# Mutating a minibinder against a cyclin-D1-binding protein 1 homolog

The target was the cyclin-D1-binding protein 1 homolog from Euacanthomorphacea, possibly a single domain of it.

Target sequence: MSADNRGGNVSVPFRNLLNSIQCVRDRVRDGESNESDGAFNLSNFWDTLNQAVKAVSQEATKLSLAFSKPPLPSQQDGEKLAESLLKSVLTLSTVYYWLPKSQGVSLRRQVRDATVEVLEGVTQLVEVILSSPLQSLSQEQLTSTGGVWSACDHFAQL

Starting binder sequence: NRFLREVRAYIREVEKRIKQGPSEEYLSDAILALFRKEGALERMLAEPGVRGEEEIRELLREIDRLEDIAAAMYRKKRIEAARRASGESSSN

Modelled complex:
């Protein structure tokens, strides 16, 4: 690593991002929800879930494109990409957390598993970027973006 | 503001071009340009005494909509390209 390469500064925010996503994934895997006494509307839940999933897909796409060819993101742009992706991931996990167990164990399990699949895809994408933070990604490395897209499409089948 | 006019002109250019069957390369370039303009507008909103706050927020909403559309189009092209490559390599 060299102090002369300003592009190398994206490694820190992306390491922090990776750690945060992994923490979120582990919490979702635990399968627990906070049973809220608040009103719950299943139609609003599906709308909100679909919007959250779409947001993750879009942020992952922007992140992948930013690293797909020179010039690579500045430190400031990298930090913005990391923050935006984390925010989308946190939103998705929060929507899952609010799905009460009263809606059915099978439904909760399906949404949990689909959410974990999305988080695993995002984890893989960030890991690919971290392995070569100073180089553009090849088309083969964009496969991790395809994993995010596929996971997000599985929500449409629920 | 001259920058705001330039952003609006770019937004209108993207709206026009995405209706004309844009290439994958154009879509990827447009997504990145929109992202950078979004960042610049957000930095303007953070400055004390900013003028044109309502217009800046309108432009941010327009950029968000275009990013959504362009990303979906880009994704569709990438999936179709991958399926074609897989179909060619899977003939056994």
């Amino acid at each position: 690593m060299s102090a002369d390469n300003r592009g190398g500064n994206v490694s820190v925010p992306f390491r922090n991002l990776l750690n945060s996503i992994q923490c979120v994934r582990d919490r979702v895997r635990d399968g627990e929800s906070n049973e809220s006494d608040g009103a719950f509307n299943l139609s609003n839940f599906w709308d909100t879930l679909n919007q959250a999933v779409k947001a993750v897909s879009q942020e992952a796409t922007k992140l992948s494109l930013a690293f797909s060819k020179p010039p690579l993101p500045s430190q400031q742009d990298g930090e913005k990409l990391a923050e935006s992706l984390l925010k989308s991931v946190l939103t998705l996990s929060t929507v899952y957390y609010w799905l009460p167990k009263s809606q059915g164990v099978s439904l909760r399990r399906q949404v949990r598993d689909a959410t974990v699949e999305v988080l695993e895809g995002v984890t893989q994408l960030v890991e690919v970027i971290l392995s070569s933070p100073l180089q553009s990604l090849s088309q083969e490395q964009l496969t991790s973006t395809g994993g995010v897209w596929s996971a997000c499409d599985h929500f449409a089948q629920l | 503001n001259r920058f705001l006019r330039e952003v609006r002109a770019y937004i209108r250019e993207v709206e026009k071009r995405i209706k004309q069957g844009p290439s994958e390369e154009y879509l990827s370039d447009a997504i990145l340009a929109l992202f950078r303009k979004e960042g610049a507008l957000e930095r303007m909103l953070a400055e004390p005494g900013v003028r044109g706050e309502e217009e800046i927020r309108e432009l941010l909403r327009e950029i968000d909509r275009l990013e959504d559309i362009a990303a979906a189009m880009y994704r569709k092209k990438r999936i179709e390209a991958a399926r074609r490559a897989s179909g060619e390599s899977s003939s056994n």

All structures and binding effects described here were computed; none were measured.

## Mutant 1: L32V+G39W

The binder with L32V+G39W was predicted to be a weaker hit than the incumbent, the starting design. On binder helix 2, Leu32 had rested against target Leu65 and Ala66, whereas the shorter valine only grazed that region. Trp39 reached target Pro73 and Asp77, where glycine had made no lasting contact. The binder shifted, and its Phe35 left target Asp77 and Lys80, perhaps to accommodate the bulky indole.

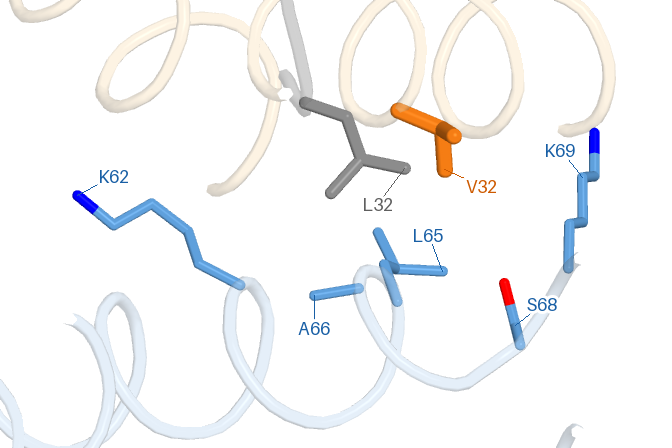
L32V near target Leu65, Ala66 and Lys69, with the old side chain in gray, the new one in orange and target residues in blue. In every panel, a dashed line is a polar contact in that particular model; the discussion ignores those that don't recur across predictions.

## Mutant 2: D68E+R78F

D68E+R78F gave a much worse binder in the prediction. On binder helix 3, Glu68 kept the aspartate's salt bridge to target Lys54 but lost its hydrogen bond to target Gln58. Phe78 lay against target Trp149, as the arginine had, and also reached Leu142. These modest changes did not explain so large a decline.

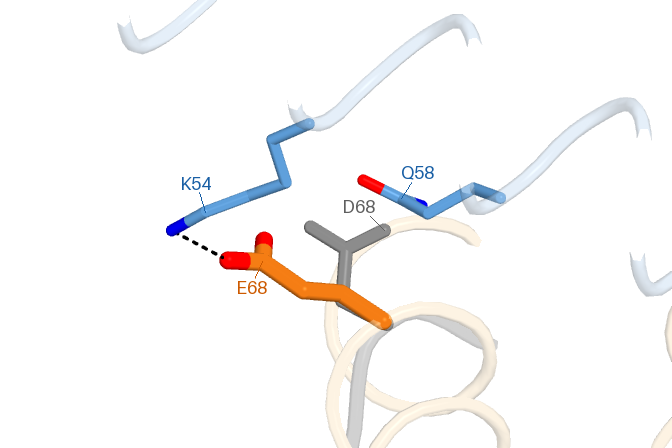
D68E with target Lys54 and Gln58.

## Mutant 3: L32F+F35Y

In the L32F+F35Y variant, the modelled association was far weaker than in the incumbent, and no reliable arrangement emerged. Binder Leu32 had covered target Leu65 and Ala66, while binder Phe35 had lain against target Asp77, Lys80 and Leu81. Enlarging both side chains, a helical turn apart, may have crowded this patch.

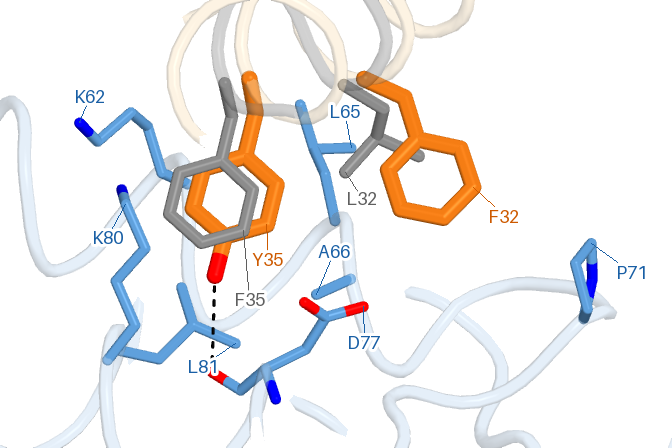
F35Y and L32F with target Leu65, Ala66, Asp77, Lys80 and Leu81.

## Mutant 4: I31D+R43A

Our model estimated that I31D+R43A greatly diminished binding, and it could not place the binder with confidence. On helix 2, binder Ile31 had touched target Leu65, and binder Arg43 had touched target Gln76. Aspartate is costly to bury against a leucine, and alanine has little reach, so either mutation could have contributed.

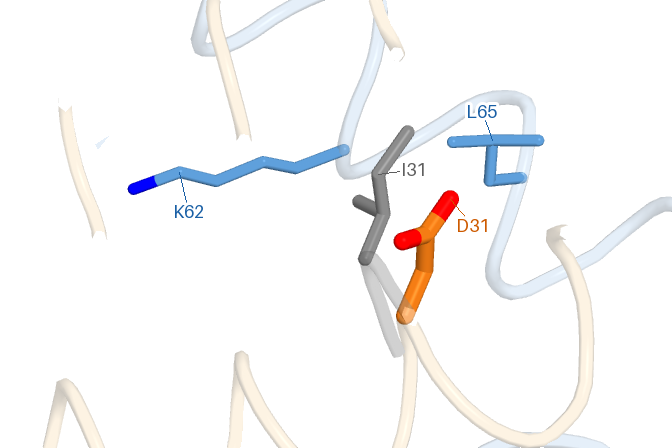
I31D with target Lys62 and Leu65.

## Mutant 5: R36V+R75L

The binder with R36V+R75L was a far weaker predicted hit than the incumbent, with no dependable docking geometry. Binder Arg36 had only brushed target Pro71 and Asp77, but binder Arg75 had leaned on target Trp149 and formed a salt bridge with Asp153. Neither hydrophobic replacement could offer side-chain hydrogen bonds, which may have mattered at these partly polar sites.

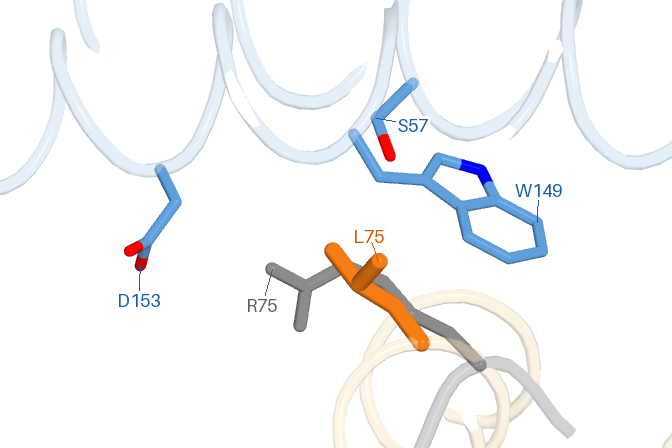
R75L with target Ser57, Trp149 and Asp153.

## Mutant 6: E38A+R75E

E38A+R75E yielded a better predicted binder, which became the incumbent. Ala38 gave up the glutamate's salt bridge to target Lys62. Glu75 lost the arginine's bridge to target Asp153 but stayed against Trp149, and hydrogen-bonded to target Ser57, Thr61 and the backbone of Gln58. Hydroxyl groups are good partners for a carboxylate, so this network was a plausible, though unisolated, source of the gain.

The binder also shifted. Its Phe35 gained target Ala66 and Pro73, its Arg36 bonded to the backbone of the target's Lys69–Pro71 loop, and its Leu32 moved from target Leu65 and Ala66 to Lys69.

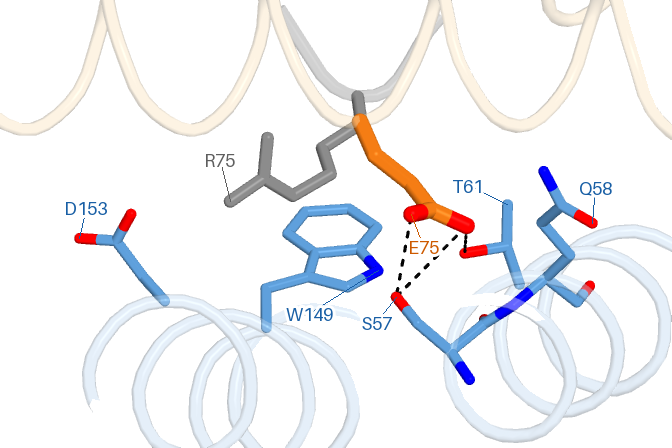
R75E with target Ser57, Gln58, Thr61, Trp149 and Asp153.

## Mutant 7: R36L+R78M

In the R36L+R78M variant, computed binding was much weaker than in the incumbent. Binder Arg36 had hydrogen-bonded to the backbone of target Lys69, Pro70 and Pro71, whereas leucine, lacking side-chain donors, merely skimmed target Asp77. Met78 retained the contact with target Trp149 and added Gln139. Binder Phe35 lost target Ala66 and Pro73, suggesting that helix 2 had loosened along with its hold on the loop.

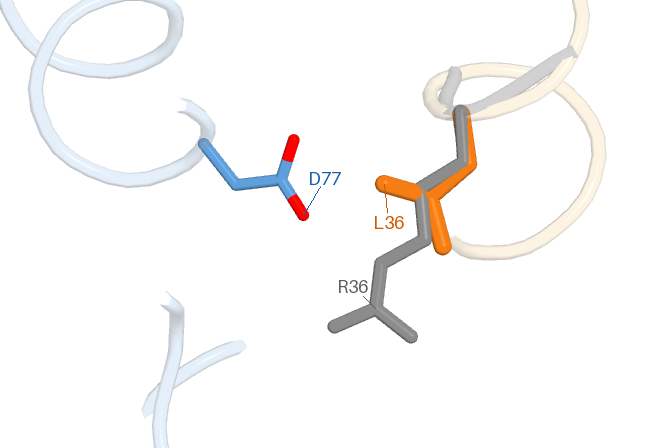
R36L with target Asp77, the old binder superimposed on the new pose.

## Mutant 8: R43E+A71D

Our model estimated that R43E+A71D sharply reduced binding. Binder position 43 traded a salt bridge with target Asp77 for one with Lys80 and a hydrogen bond to Gln76. On helix 3, binder Ala71 had fitted against target Gln58 and Thr61, but aspartate kept only Gln58. A larger, charged group may have suited this close approach poorly, and binder Phe35 again lost target Ala66 and Pro73.

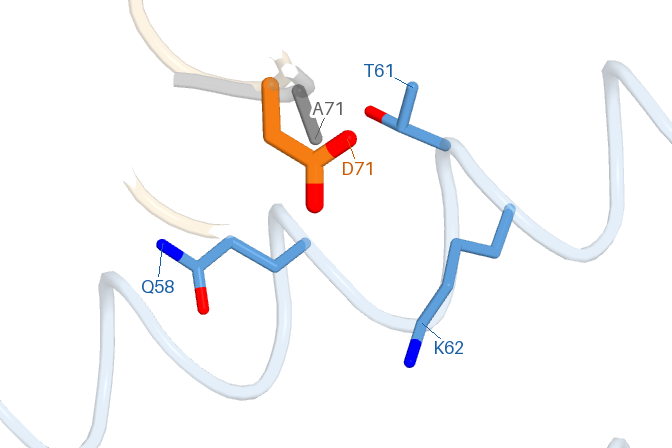
A71D with target Gln58, Thr61 and Lys62.

## Mutant 9: L32K+R36L

The binder with L32K+R36L was predicted to be a much weaker hit than the incumbent. Both positions left the target's Lys69–Pro71 loop as the binder moved: Lys32 met target Leu90 and Thr91, and Leu36 met target Ser20. Removing the arginine's hydrogen bonds while introducing a positive charge near target Lys69 could have disfavored the previous placement.

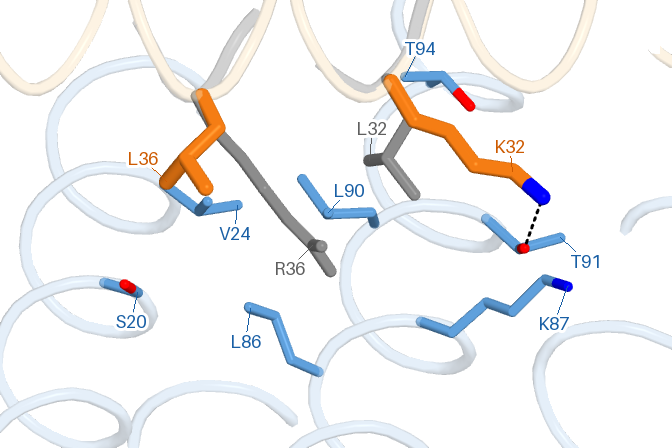
L32K and R36L with target Ser20, Leu90 and Thr91, the old binder superimposed on the new pose.

## Mutant 10: L32F+R83E

L32F+R83E produced a far worse binder by prediction. Phe32 touched target Lys69, as leucine had, but binder Arg36 lost its bonds to the backbone of target Lys69 and Pro70, possibly because the ring intruded. On helix 3, binder Arg83 had formed a salt bridge with target Asp153. Glutamate, carrying the same charge as that partner, found no stable contact.

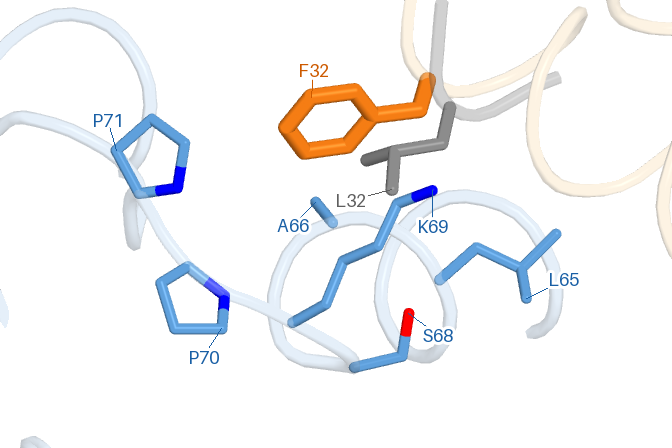
L32F with target Leu65, Ala66 and the Lys69–Pro71 loop.

## Mutant 11: S28F+R36L

In the S28F+R36L variant, the predicted interaction was far weaker than in the incumbent, and the binder's position was uncertain. Binder Ser28 had sat against target Leu65, where a phenyl ring might not fit. Leu36 again removed the donors that had held the target loop, a feature shared with mutants 7 and 9.

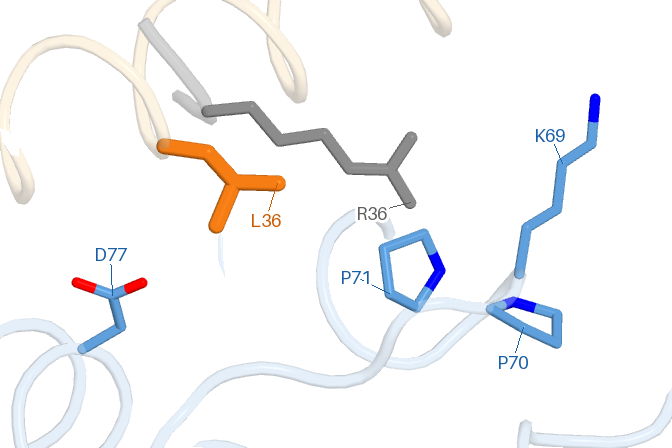
R36L with target Lys69, Pro70, Pro71 and Asp77.

## Mutant 12: E42I+R78I

Our model estimated that E42I+R78I weakened binding substantially. Binder Ile42 still touched target Lys80 but could not reproduce the glutamate's salt bridge. Ile78 remained against target Trp149. As with phenylalanine and methionine there, hydrophobic contact may have been a poor substitute for arginine, whose charged group can interact favorably with an indole ring.

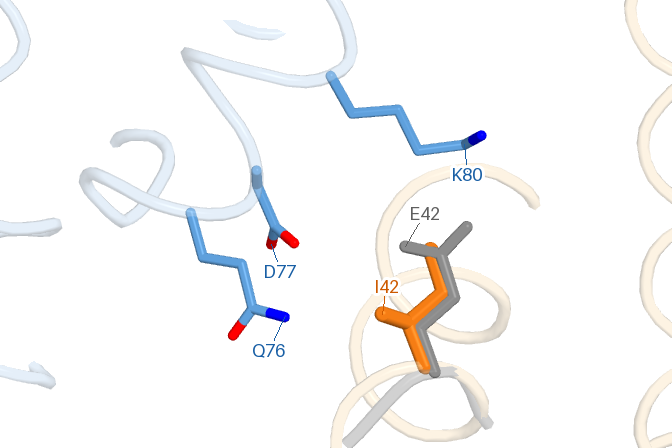
E42I with target Gln76, Asp77 and Lys80.

## Mutant 13: E67P+R78A

The binder with E67P+R78A was a far weaker computed hit than the incumbent. Binder Glu67 and Arg78 had contacted target Lys62 and Trp149, respectively. The mutant docked differently, with Pro67 against target Tyr97 and Ala78 just reaching target Thr48. Proline may have distorted helix 3, while alanine removed most of the side chain that had met the tryptophan.

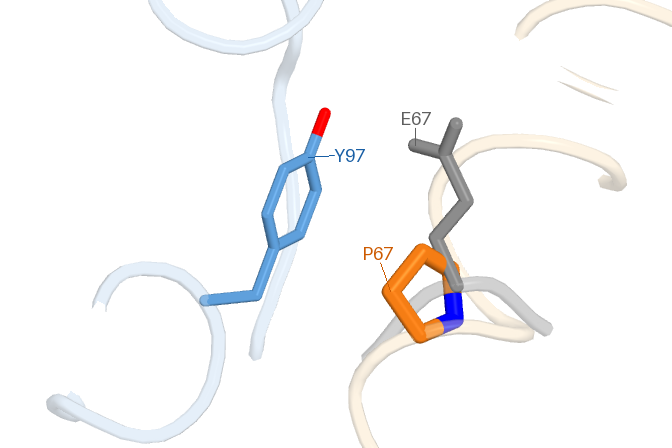
E67P with target Tyr97, the old binder superimposed on the new pose.

## Mutant 14: F35Q+E75R

F35Q+E75R made a much worse predicted binder. Binder Phe35 had nestled among target Ala66, Pro73, Asp77 and Leu81; glutamine instead hydrogen-bonded to the backbone of target Lys62. Arg75 recovered its bridge to target Asp153 but gave up the glutamate's bonds to Ser57, Gln58 and Thr61. Both helices thus lost a likely anchor, and their shares of the decline could not be separated.

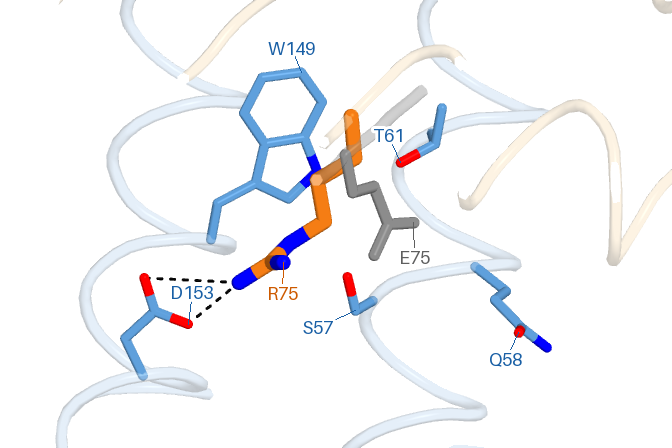
E75R with target Ser57, Gln58, Thr61, Trp149 and Asp153.

## Mutant 15: R43K+A71R

In the R43K+A71R variant, modelled binding was much weaker than in the incumbent, and no trustworthy complex resulted. Lys43 preserved the charge that had paired with target Asp77, though with less reach. Arg71 put a long side chain where alanine had fitted against target Gln58 and Thr61. Together with mutant 8, this suggested little room there, although both mutants also altered binder Arg43.

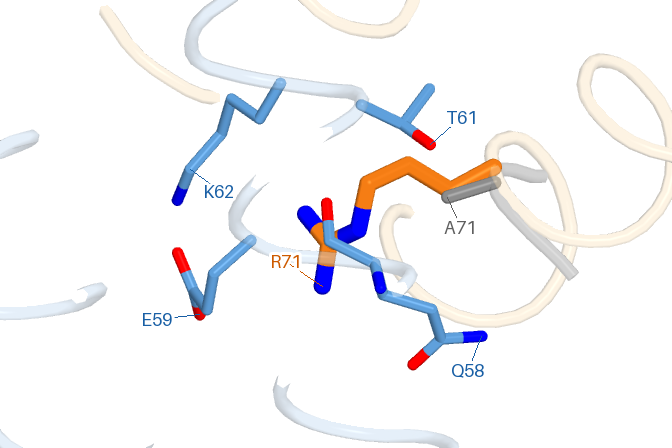
A71R with target Gln58, Glu59, Thr61 and Lys62.

## Mutant 16: L32V+D68N

Our model estimated that L32V+D68N boosted binding, and this mutant became the incumbent. Binder Val32 kept the leucine's contact with target Lys69 and added Leu65. Binder Asp68 had formed a salt bridge with target Lys62 and a backbone hydrogen bond with Gln58, but lay near the like-charged target Glu59. Neutral asparagine hydrogen-bonded to Lys62, presumably without that repulsion.

Either mutation could have supplied the gain. L32V had also appeared in mutant 1, with a different partner and before the shift in mutant 6, so its value may have depended on context.

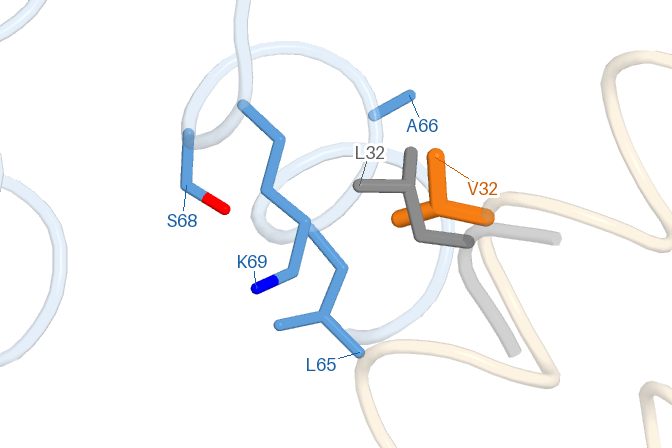
L32V with target Leu65, Ala66, Ser68 and Lys69.

## Mutant 17: R36K+R83Y

The binder with R36K+R83Y was predicted to be a far weaker hit than the incumbent. Lys36 scarcely reached target Pro71 and reproduced none of the arginine's bonds to the loop backbone. Positive charge alone seemed insufficient there, perhaps because a guanidinium group spreads its donors more widely. Tyr83 lost the salt bridge to target Asp153 and found no lasting replacement.

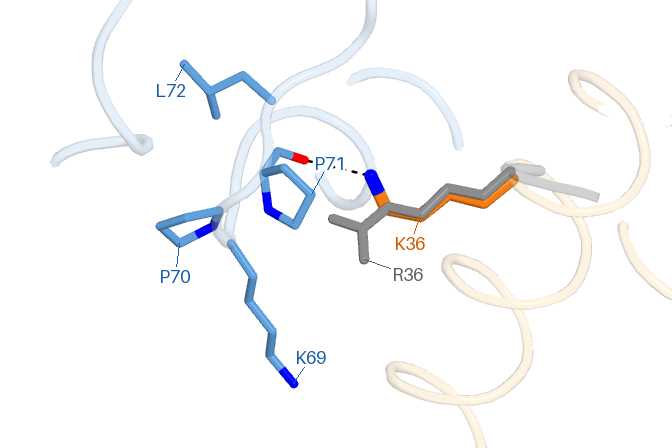
R36K with target Lys69, Pro70, Pro71 and Leu72.

## Mutant 18: A38E+E42D

A38E+E42D brought essentially no change in predicted binding, and the incumbent was retained. Binder Glu38 formed a salt bridge with target Lys80, where alanine had made no steady contact. The shorter Asp42 kept its own bridge to Lys80 but lay near the like-charged target Asp77, and binder Asn68 lost its bond to target Lys62. Gains and losses may have cancelled.

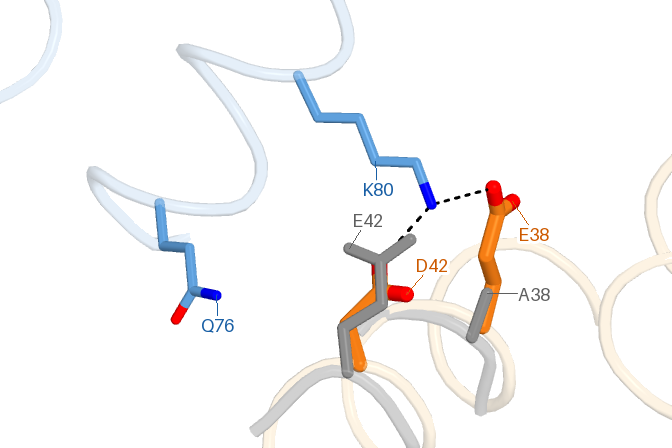
E42D and A38E with target Gln76 and Lys80.

## What the target asks of a binder

The best design was mutant 16, carrying L32V+E38A+D68N+R75E. It was predicted to bind far better than the starting design, with a confidently modelled interface.

Final binder sequence: NRFLREVRAYIREVEKRIKQGPSEEYLSDAIVALFRKAGALERMLAEPGVRGEEEIRELLREIDRLENIAAAMYEKKRIEAARRASGESSSN

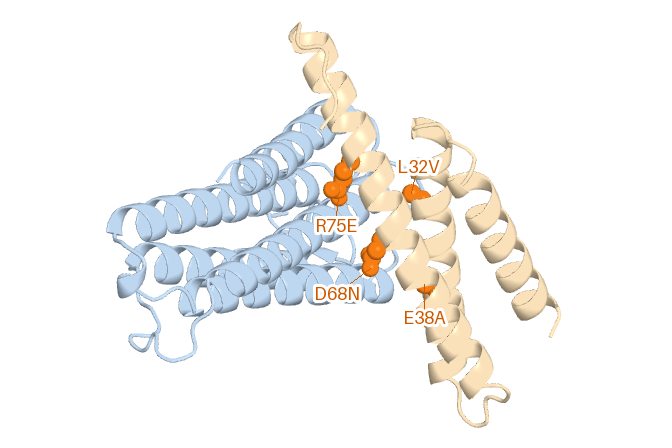
The whole final complex, with the target in pale blue, the binder in pale orange and side chains that differ from the start as orange spheres.

Because mutations came in pairs, individual preferences remained inferences. On binder helix 2, the predictions favored compact or aliphatic residues against target Leu65 (Ser28, Ile31 and Val32), and Phe35 among target Ala66, Pro73 and Leu81. They favored Arg36 for bonding to the target's loop backbone, an acid at position 42 for target Lys80, and Arg43 for target Asp77.

On binder helix 3, they favored a small residue at position 71, neutral Asn68 beside target Lys62, and Glu75 for target Ser57 and Thr61. Binder Tyr74, Arg78 and Ile79 gathered around target Trp149, while binder Arg83 paired with target Asp153. Tyr74 and Ile79 were never varied.

The predictions argued against aromatic bulk at binder positions 28 and 32, charge at 31, 32 or 71, proline within helix 3, and replacing Phe35 or the arginines at 36, 43, 78 and 83. Overall, they favored a close fit and well-placed hydrogen bonds over added hydrophobic bulk.